A binder for this site on a NIPSNAP domain-containing protein from Bacilli faces a mixed chemical problem. The surface is crowded with glutamates and lysines, which are comfortable in water, and among them lie nonpolar and aromatic side chains on a helix and neighbouring strands. The binder has to cover these without stranding the charges around them.

Target sequence: MEVRLTKYRIKEGKSKRVDEWMDMLNENMDKVLIILKNENLYVETMFREKSSDGEFLYWYAIKGREVEVELTEEETNNKNEIIKKHMEFWEECIVPEEQPVINTEVVMIPKNIQEKMN

Starting design, an 81-residue minibinder: DEELDRARKEAMKRLDDIAEEYTAKVKARAKKNKESKLEMIKEITDFFSDRLEGATSPSGLKSTLFMAETFLERVEWSIPN

Structure prediction before any mutation:
């Protein structure tokens, strides 16, 4: 099971826009889940941290298996609209700098759970 | 001004090269949903190409390329081995 964690710095003054970004994803979860399936992701999680060093958004993902997805034209357009909004929020809110993928040391998933994810 | 225009053209070419590279990787690796993944590459590329055309500084061009590659790399990374 392959995972990835990436850390992004949130631009000064954009905390409320990140709130709106997260609301947009939550309000459109049906469409977001179609995107995840199409991208072969089992789980995608966003974490936010505020500290003395700044405000950060963490992007955690668990890679899945390829699954055939057939979408109507309407579903494709709706999915593409959400992807575009996601990119717009990212561009507005995230400091554009080298975004390190944080090293994965160990992934601990019980065998019975792994079998359900296959 | 003229230097910015040259940098923009170089960045646009770089974006096209990056998109072509990830297109080739998806074609080689994807077993399912290949057309949909290639469509996503095009959507990402078109979005950031528009941003490159509107950029007003060299740092804006670099930032846009970084963001574009972040999204493109994710399309390829998610494909199982």
């Amino acid at each position: 099971m392959e995972v990835r964690l990436t850390k992004y710095r949130i631009k000064e003054g954009k905390s409320k826009r990140v709130d709106e970004w997260m609301d947009m994803l939550n309000e459109n979860m049906d469409k977001v889940l179609i995107i995840l399936k199409n991208e072969n992701l089992y789980v995608e999680t966003m974490f936010r941290e505020k500290s003395s060093d700044g405000e950060f958004l963490y992007w955690y993902a668990i890679k899945g298996r390829e699954v055939e997805v057939e979408l109507t034209e309407e579903e494709t357009n709706n999915k593409n609209e959400i992807i575009k909004k996601h990119m717009e929020f990212w561009e507005e809110c995230i400091v554009p700098e080298e975004q390190p993928v944080i090293n994965t040391e160990v992934v601990m998933i019980p065998k019975n759970i792994q079998e359900k994810m296959n | 001004d003229e230097e910015l225009d040259r940098a923009r053209k170089e960045a646009m070419k770089r974006l096209d090269d990056i998109a072509e590279e990830y297109t080739a990787k998806v074609k080689a690796r994807a077993k399912k949903n290949k057309e949909s993944k290639l469509e996503m590459i095009k959507e990402i590329t078109d979005f950031f190409s528009d941003r490159l055309e509107g950029a007003t500084s060299p740092s804006g061009l670099k930032s846009t390329l970084f963001m574009a590659e972040t999204f493109l790399e994710r399309v390829e990374w998610s494909i199982p081995n």

Every structure and outcome here is a computational prediction, and none comes from an assay. At the start, the binder's second and third helices face the target, and the loop preceding them runs along target residues 66 to 69. Each step modifies the baseline, the best design up to that point.

## Step 1: I79N

According to the structural model, I79N decreases binding. The binder's I79, in the terminal loop, only grazes target N40, K63 and E66. With asparagine the pose shifts, leaving this residue loosely beside target E2 and R4, and binder N33 loses its packing against target E68 and V69. The cost may lie in that rearrangement. The baseline stays.

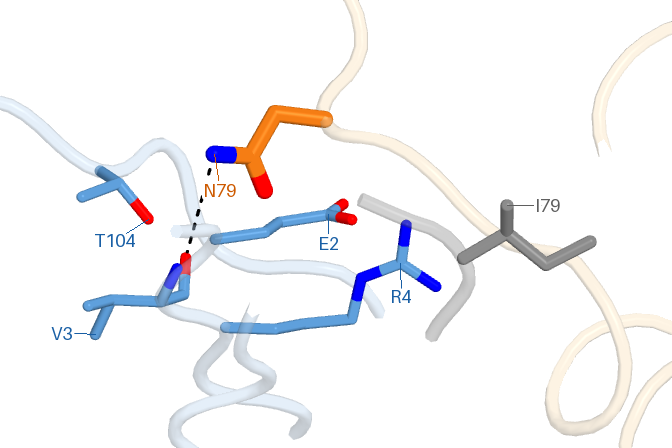
I79N near target E2, V3, R4 and T104, with the old binder laid onto the new pose; close-ups show old side chains in gray, new ones in orange and target residues in blue. The close-ups each come from a single predicted structure, whose polar contacts are dashed; the discussion ignores those that don't recur across predictions.

## Step 2: A30L and R51L

For A30L with R51L, predicted binding points sharply downward. Before, the binder's loop residue A30 brushes target E66, and R51 on helix 2 forms a salt bridge with target E91. The variant cannot be placed reliably, so there are no new contacts to read and neither leucine can be singled out. Both are dropped.

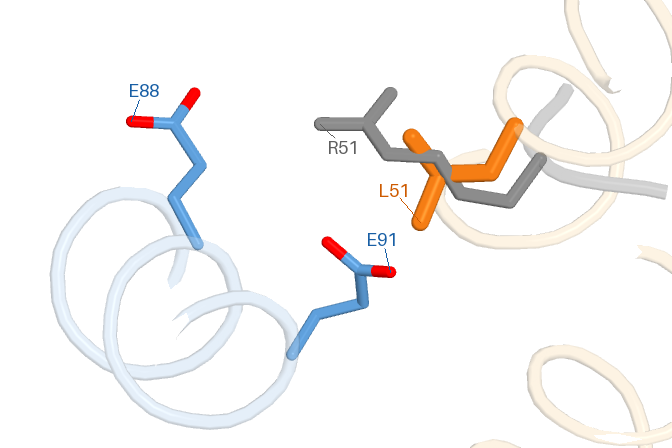
R51L with target E88 and E91.

## Step 3: E39S

What E39S does to predicted binding, relative to the baseline, is essentially nothing. The binder's E39, on helix 2, only skims target T76 and N80, and serine makes no persistent contact. The position seems peripheral, and the baseline is kept.

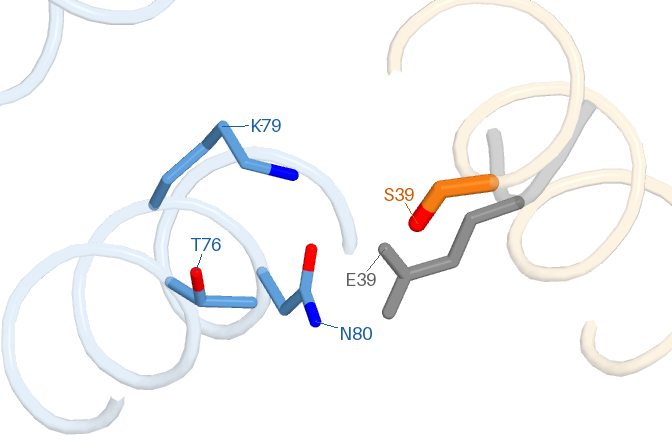
E39S with target T76, K79 and N80.

## Step 4: M40T and R51K

What M40T and R51K do, basically, is leave modelled binding as it was. Binder M40 rests against target E39, whereas the shorter threonine just reaches target N38, K79 and I83. Lysine at 51 keeps the charge but loses the salt bridge to target E91, which suggests that this pairing is dispensable. Neither is retained.

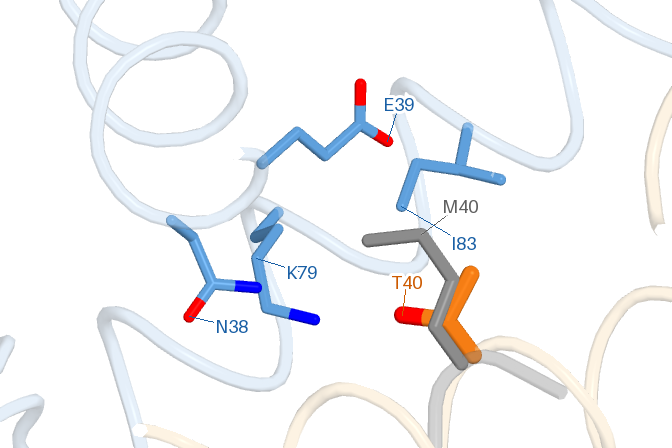
M40T with target N38, E39, K79 and I83.

## Step 5: E43L and R74K

After E43L and R74K, predicted binding is greatly improved. On binder helix 2, E43 touches only target N80, while leucine also reaches I83 and K84. A nonpolar side chain plausibly suits the isoleucine and the lysine's hydrocarbon stem, and is cheaper to remove from water than a carboxylate. On helix 3, K74 keeps the arginine's hydrogen bond to target Y8 and its contact with W59, though here it lacks the salt bridge to E44. The gain belongs to the pair, and both enter the baseline.

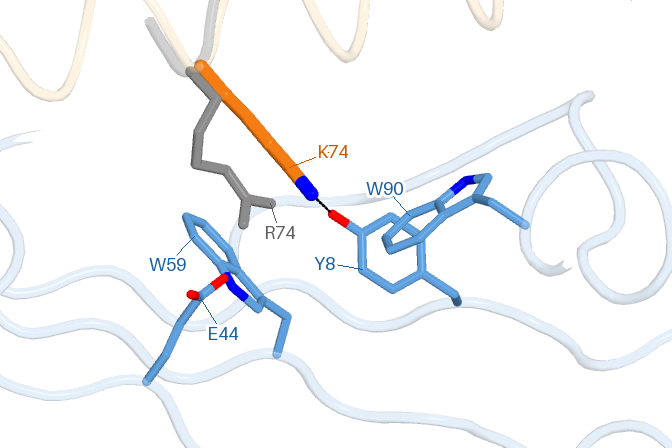
R74K with target Y8, E44, W59 and W90.

## Step 6: F66I

The model has F66I increasing binding. On binder helix 3, phenylalanine lies against target P96, E97 and Q99; isoleucine keeps the first two and trades Q99 for E98. The compact, branched side chain may fit this target loop better, although binder K32 and N33 also rearrange their contacts some way off. I66 is carried forward.

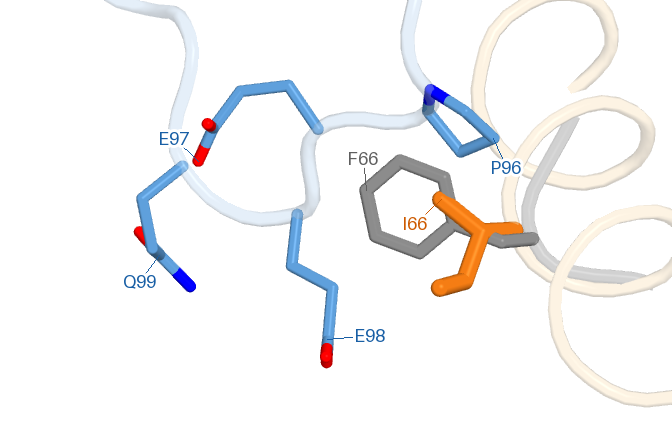
F66I with target P96, E97, E98 and Q99.

## Step 7: K32A and K37R

With K32A and K37R, predicted binding moves in neither direction. Alanine at binder position 32 preserves the backbone hydrogen bond to target E66 and the packing along E66 to E68, so the lysine's tip appears unnecessary. R37, on helix 2, turns glancing contacts into hydrogen bonds with target N40 and the backbone of target E39, without net benefit. The baseline stands.

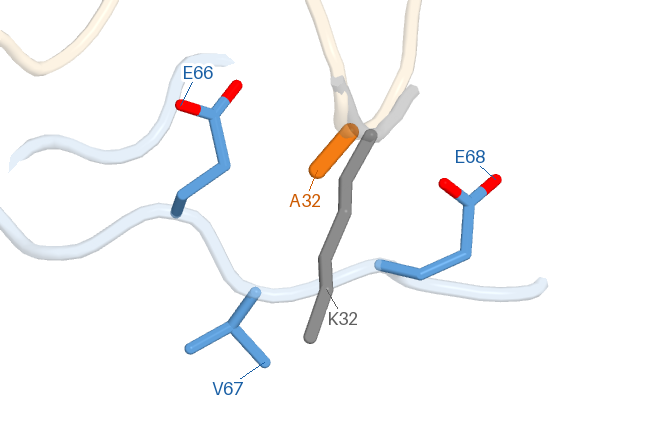
K32A with target E66, V67 and E68.

## Step 8: K62R and P80R

Against the baseline, K62R with P80R does essentially nothing to computed binding. Binder K62 hardly reaches target E98, and arginine finds no lasting partner. At binder position 80, proline's contact with target E66 gives way to a backbone hydrogen bond with K63, but the new positive charge sits near target R4. These effects may offset each other, and neither substitution is kept.

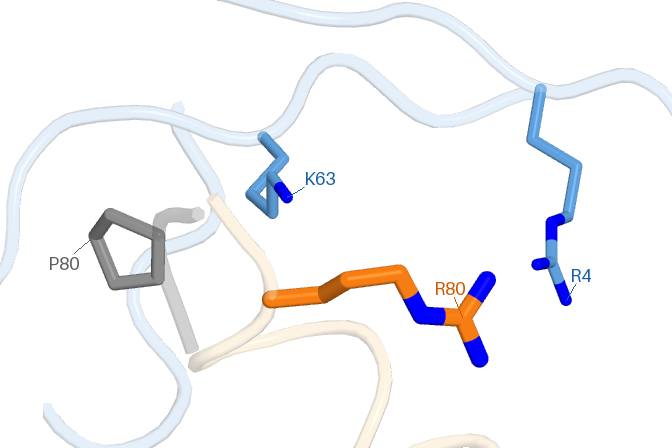
P80R with target R4 and K63, the old binder laid onto the new pose.

## Step 9: W77E

W77E cuts predicted binding severely. The tryptophan, late in binder helix 3, spreads over target E2, V3, R4, L41, A61 and K63 and hydrogen-bonds to E2. Glutamate keeps the backbone bond to K63 and pairs with R4, but gives up most of that surface, and binder E73 loses its own bridge to R4. A salt bridge is apparently a poor exchange for the indole. W77 stays.

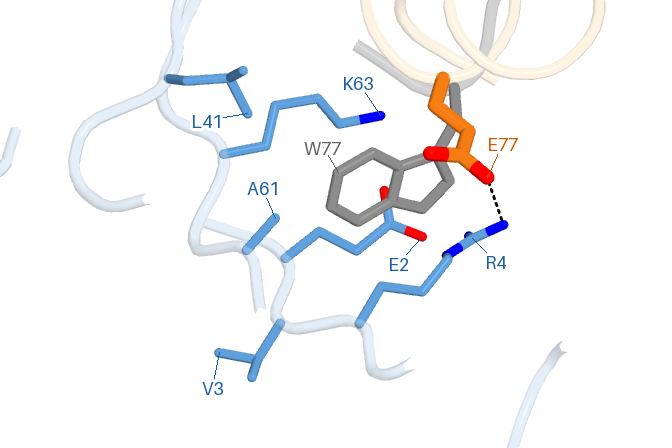
W77E with target E2, V3, R4, L41, A61 and K63.

## Step 10: W77Y

Following W77Y, modelled binding is reduced. Tyrosine still meets target E2, R4 and K63, but misses V3, L41 and A61 and makes neither of the tryptophan's hydrogen bonds. Its milder penalty than glutamate's suggests that an aromatic ring does part of the job, while the indole's breadth and NH do more. The baseline is unchanged.

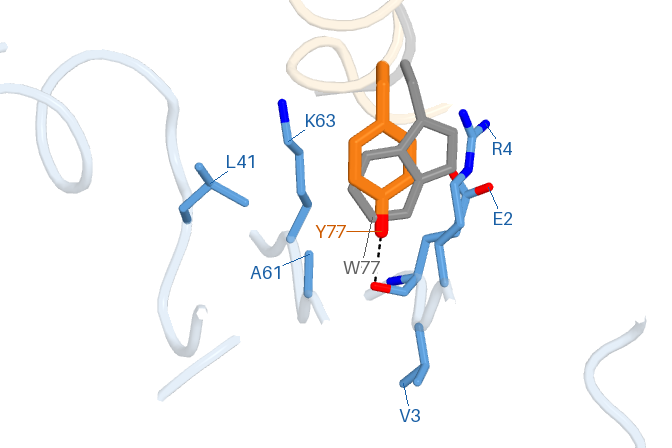
W77Y with target E2, V3, R4, L41, A61 and K63.

## Step 11: K32H

According to the model, K32H leaves binding unaffected. Histidine reproduces the lysine's backbone bond to target E66 and its packing along E66 to E68. As with alanine, this binder loop position seems to work mainly through its main chain. Lysine remains.

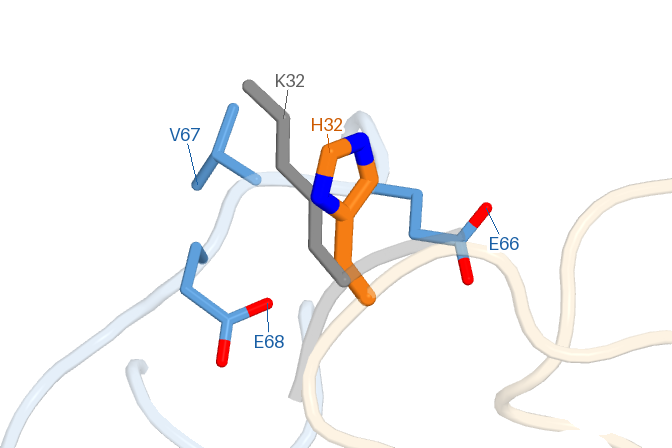
K32H with target E66, V67 and E68.

## Step 12: W77F and I79Q

For W77F with I79Q, the predicted direction is downward. Phenylalanine retains only the contacts tyrosine made, with target E2, R4 and K63. Glutamine loses the backbone bond that binder I79 now makes to target K63. The result fits a preference for tryptophan, though either substitution could contribute, and both are discarded.

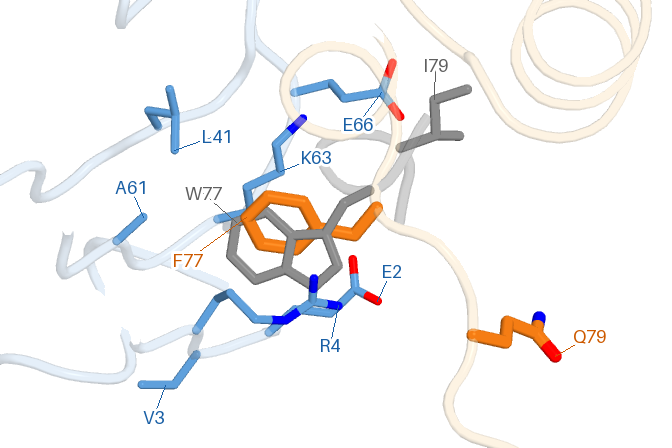
W77F and I79Q with target E2, V3, R4, L41, A61, K63 and E66.

## Step 13: M67N and E69R

What M67N and E69R do to computed binding is improve it. Both sit on binder helix 3. Methionine lies against target W90, E91 and P96, which asparagine only grazes, and position 69 has no stable contact before or after. Binder F48 newly meets target M87, and added positive charge might suit this acidic target, but the contacts do not really explain the gain. Both join the baseline.

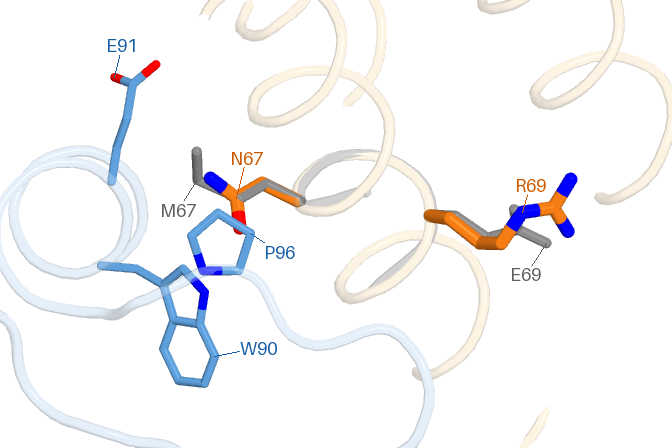
M67N and E69R with target W90, E91 and P96.

## Step 14: F71A and S78P

Together, F71A and S78P weaken predicted binding. Binder F71 covers target H86, M87 and W90, while alanine scarcely reaches M87. Proline at 78 replaces serine's hydrogen bond to the backbone of target E39 with contact at R4, and binder E73 and W77 lose their polar links to target R4 and E2. Lost aromatic packing and a disturbed helix end are both plausible causes. The baseline holds.

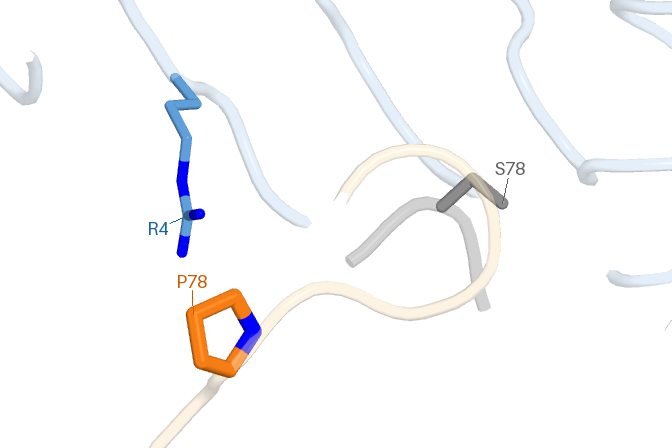
S78P with target R4, the old binder laid onto the new pose.

## Step 15: L43N and S78D

After L43N and S78D, modelled binding is much reduced. Asparagine gives up the leucine's contacts with target I83 and K84 and only brushes N80. Aspartate at 78 loses the bond to the backbone of target E39, perhaps because it cannot donate one as serine does. Their shares of the loss cannot be separated, and neither is adopted.

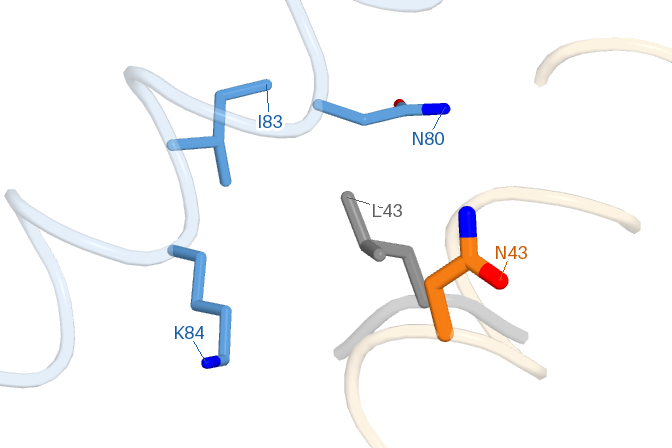
L43N with target N80, I83 and K84.

## Step 16: K37R and S78F

In the model, K37R with S78F leaves binding about the same. Binder R37 again hydrogen-bonds to target N40. F78 exchanges serine's hydrogen bond for packing against target E39 and L41, so that bond looks replaceable and the position has room for a ring. The baseline is retained.

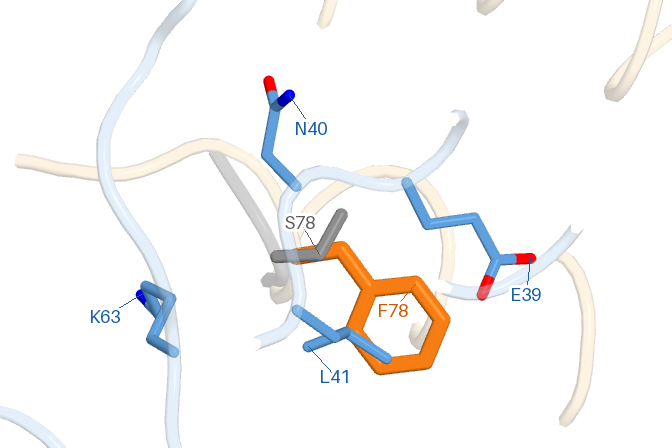
S78F with target E39, N40, L41 and K63.

## Step 17: K37E and F47R

With K37E and F47R, predicted binding heads steeply downward. Binder F47, on helix 2, lies against target M87 and E88; arginine keeps M87 and bridges to E91, but probably makes a poorer cover for the methionine. E37 loses the lysine's light contacts and brings negative charge to an acidic neighbourhood, and binder K31 and K32 lose their backbone bonds to target E66. Either substitution could be responsible, and both are dropped.

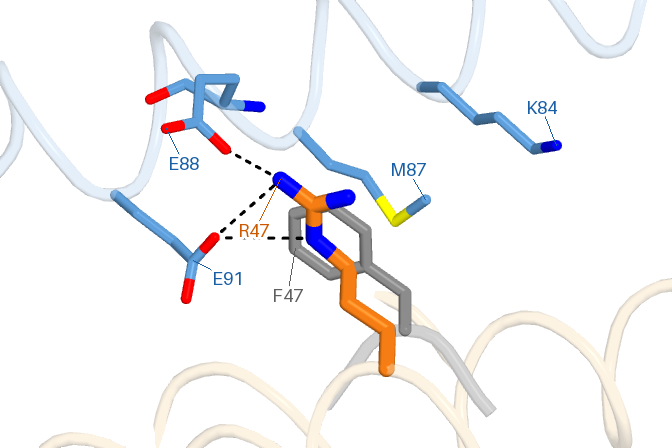
F47R with target K84, M87, E88 and E91.

## Step 18: E39A and S59E

The computed effect of E39A with S59E is essentially nil. Neither binder position, on helices 2 and 3 respectively, holds a consistent target contact before or after, which probably explains the tolerance. The baseline stays.

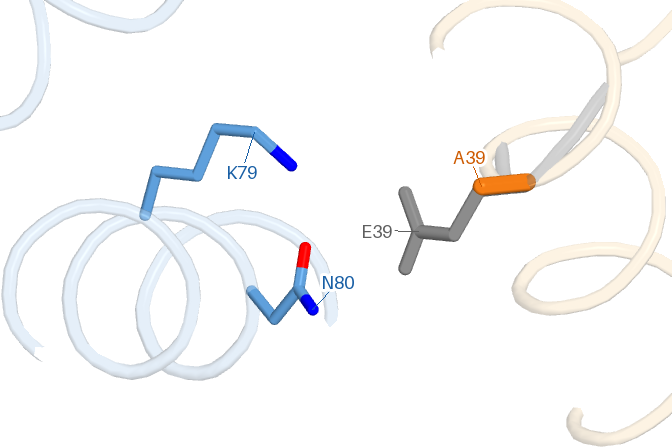
E39A with target K79 and N80.

## Step 19: R51E and I79L

R51E and I79L basically leave predicted binding where it was. Binder E51 replaces the salt bridge to target E91 with a like-charge approach, although binder F48 and N67 pick up contacts with E91 and may compensate. L79 keeps the backbone bond to target K63. Lost charge pairing at 51 therefore seems an unlikely explanation for step 2. Neither substitution is kept.

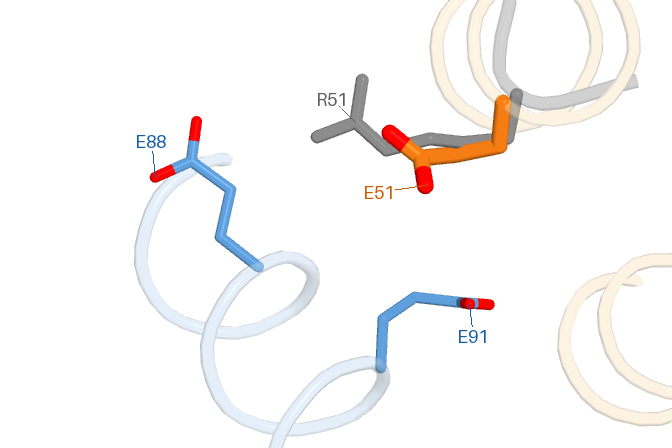
R51E with target E88 and E91.

## What the predictions favor

The best design comes from step 13 and carries E43L, F66I, M67N, E69R and R74K. It is predicted to bind far better than the start, with a confidently modelled interface.

Final design: DEELDRARKEAMKRLDDIAEEYTAKVKARAKKNKESKLEMIKLITDFFSDRLEGATSPSGLKSTLINARTFLEKVEWSIPN

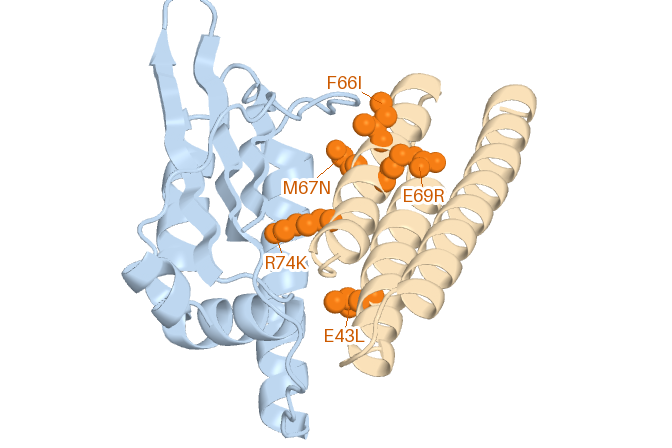
The whole final complex, with the target pale blue, the binder pale orange and side chains that differ from the start as orange spheres.

The predictions favor tryptophan at binder position 77, spread across the target strands at R4, A61 and K63 and hydrogen-bonded to E2. They prefer isoleucine to phenylalanine at 66, against target P96 to E98. Along the target helix from I83 to W90, they favor nonpolar cover from binder L43, F47 and F71, though each was only changed alongside another residue. Binder K74, which reaches target E39, E44 and W59 in the final model, and the N67 and R69 pair are likewise supported only in combination.

The binder loop at 31 to 33 holds target E66 to V69 largely through backbone hydrogen bonds. Positions 32, 39, 59 and 62 tolerate the changes tried, and position 51 does not appear to need its salt bridge. The models argue against a smaller or charged residue at 77, asparagine in place of an aliphatic residue at 79, and, less certainly, proline or aspartate at 78. On this highly charged target, trading broad nonpolar contact for a new salt bridge is not expected to pay.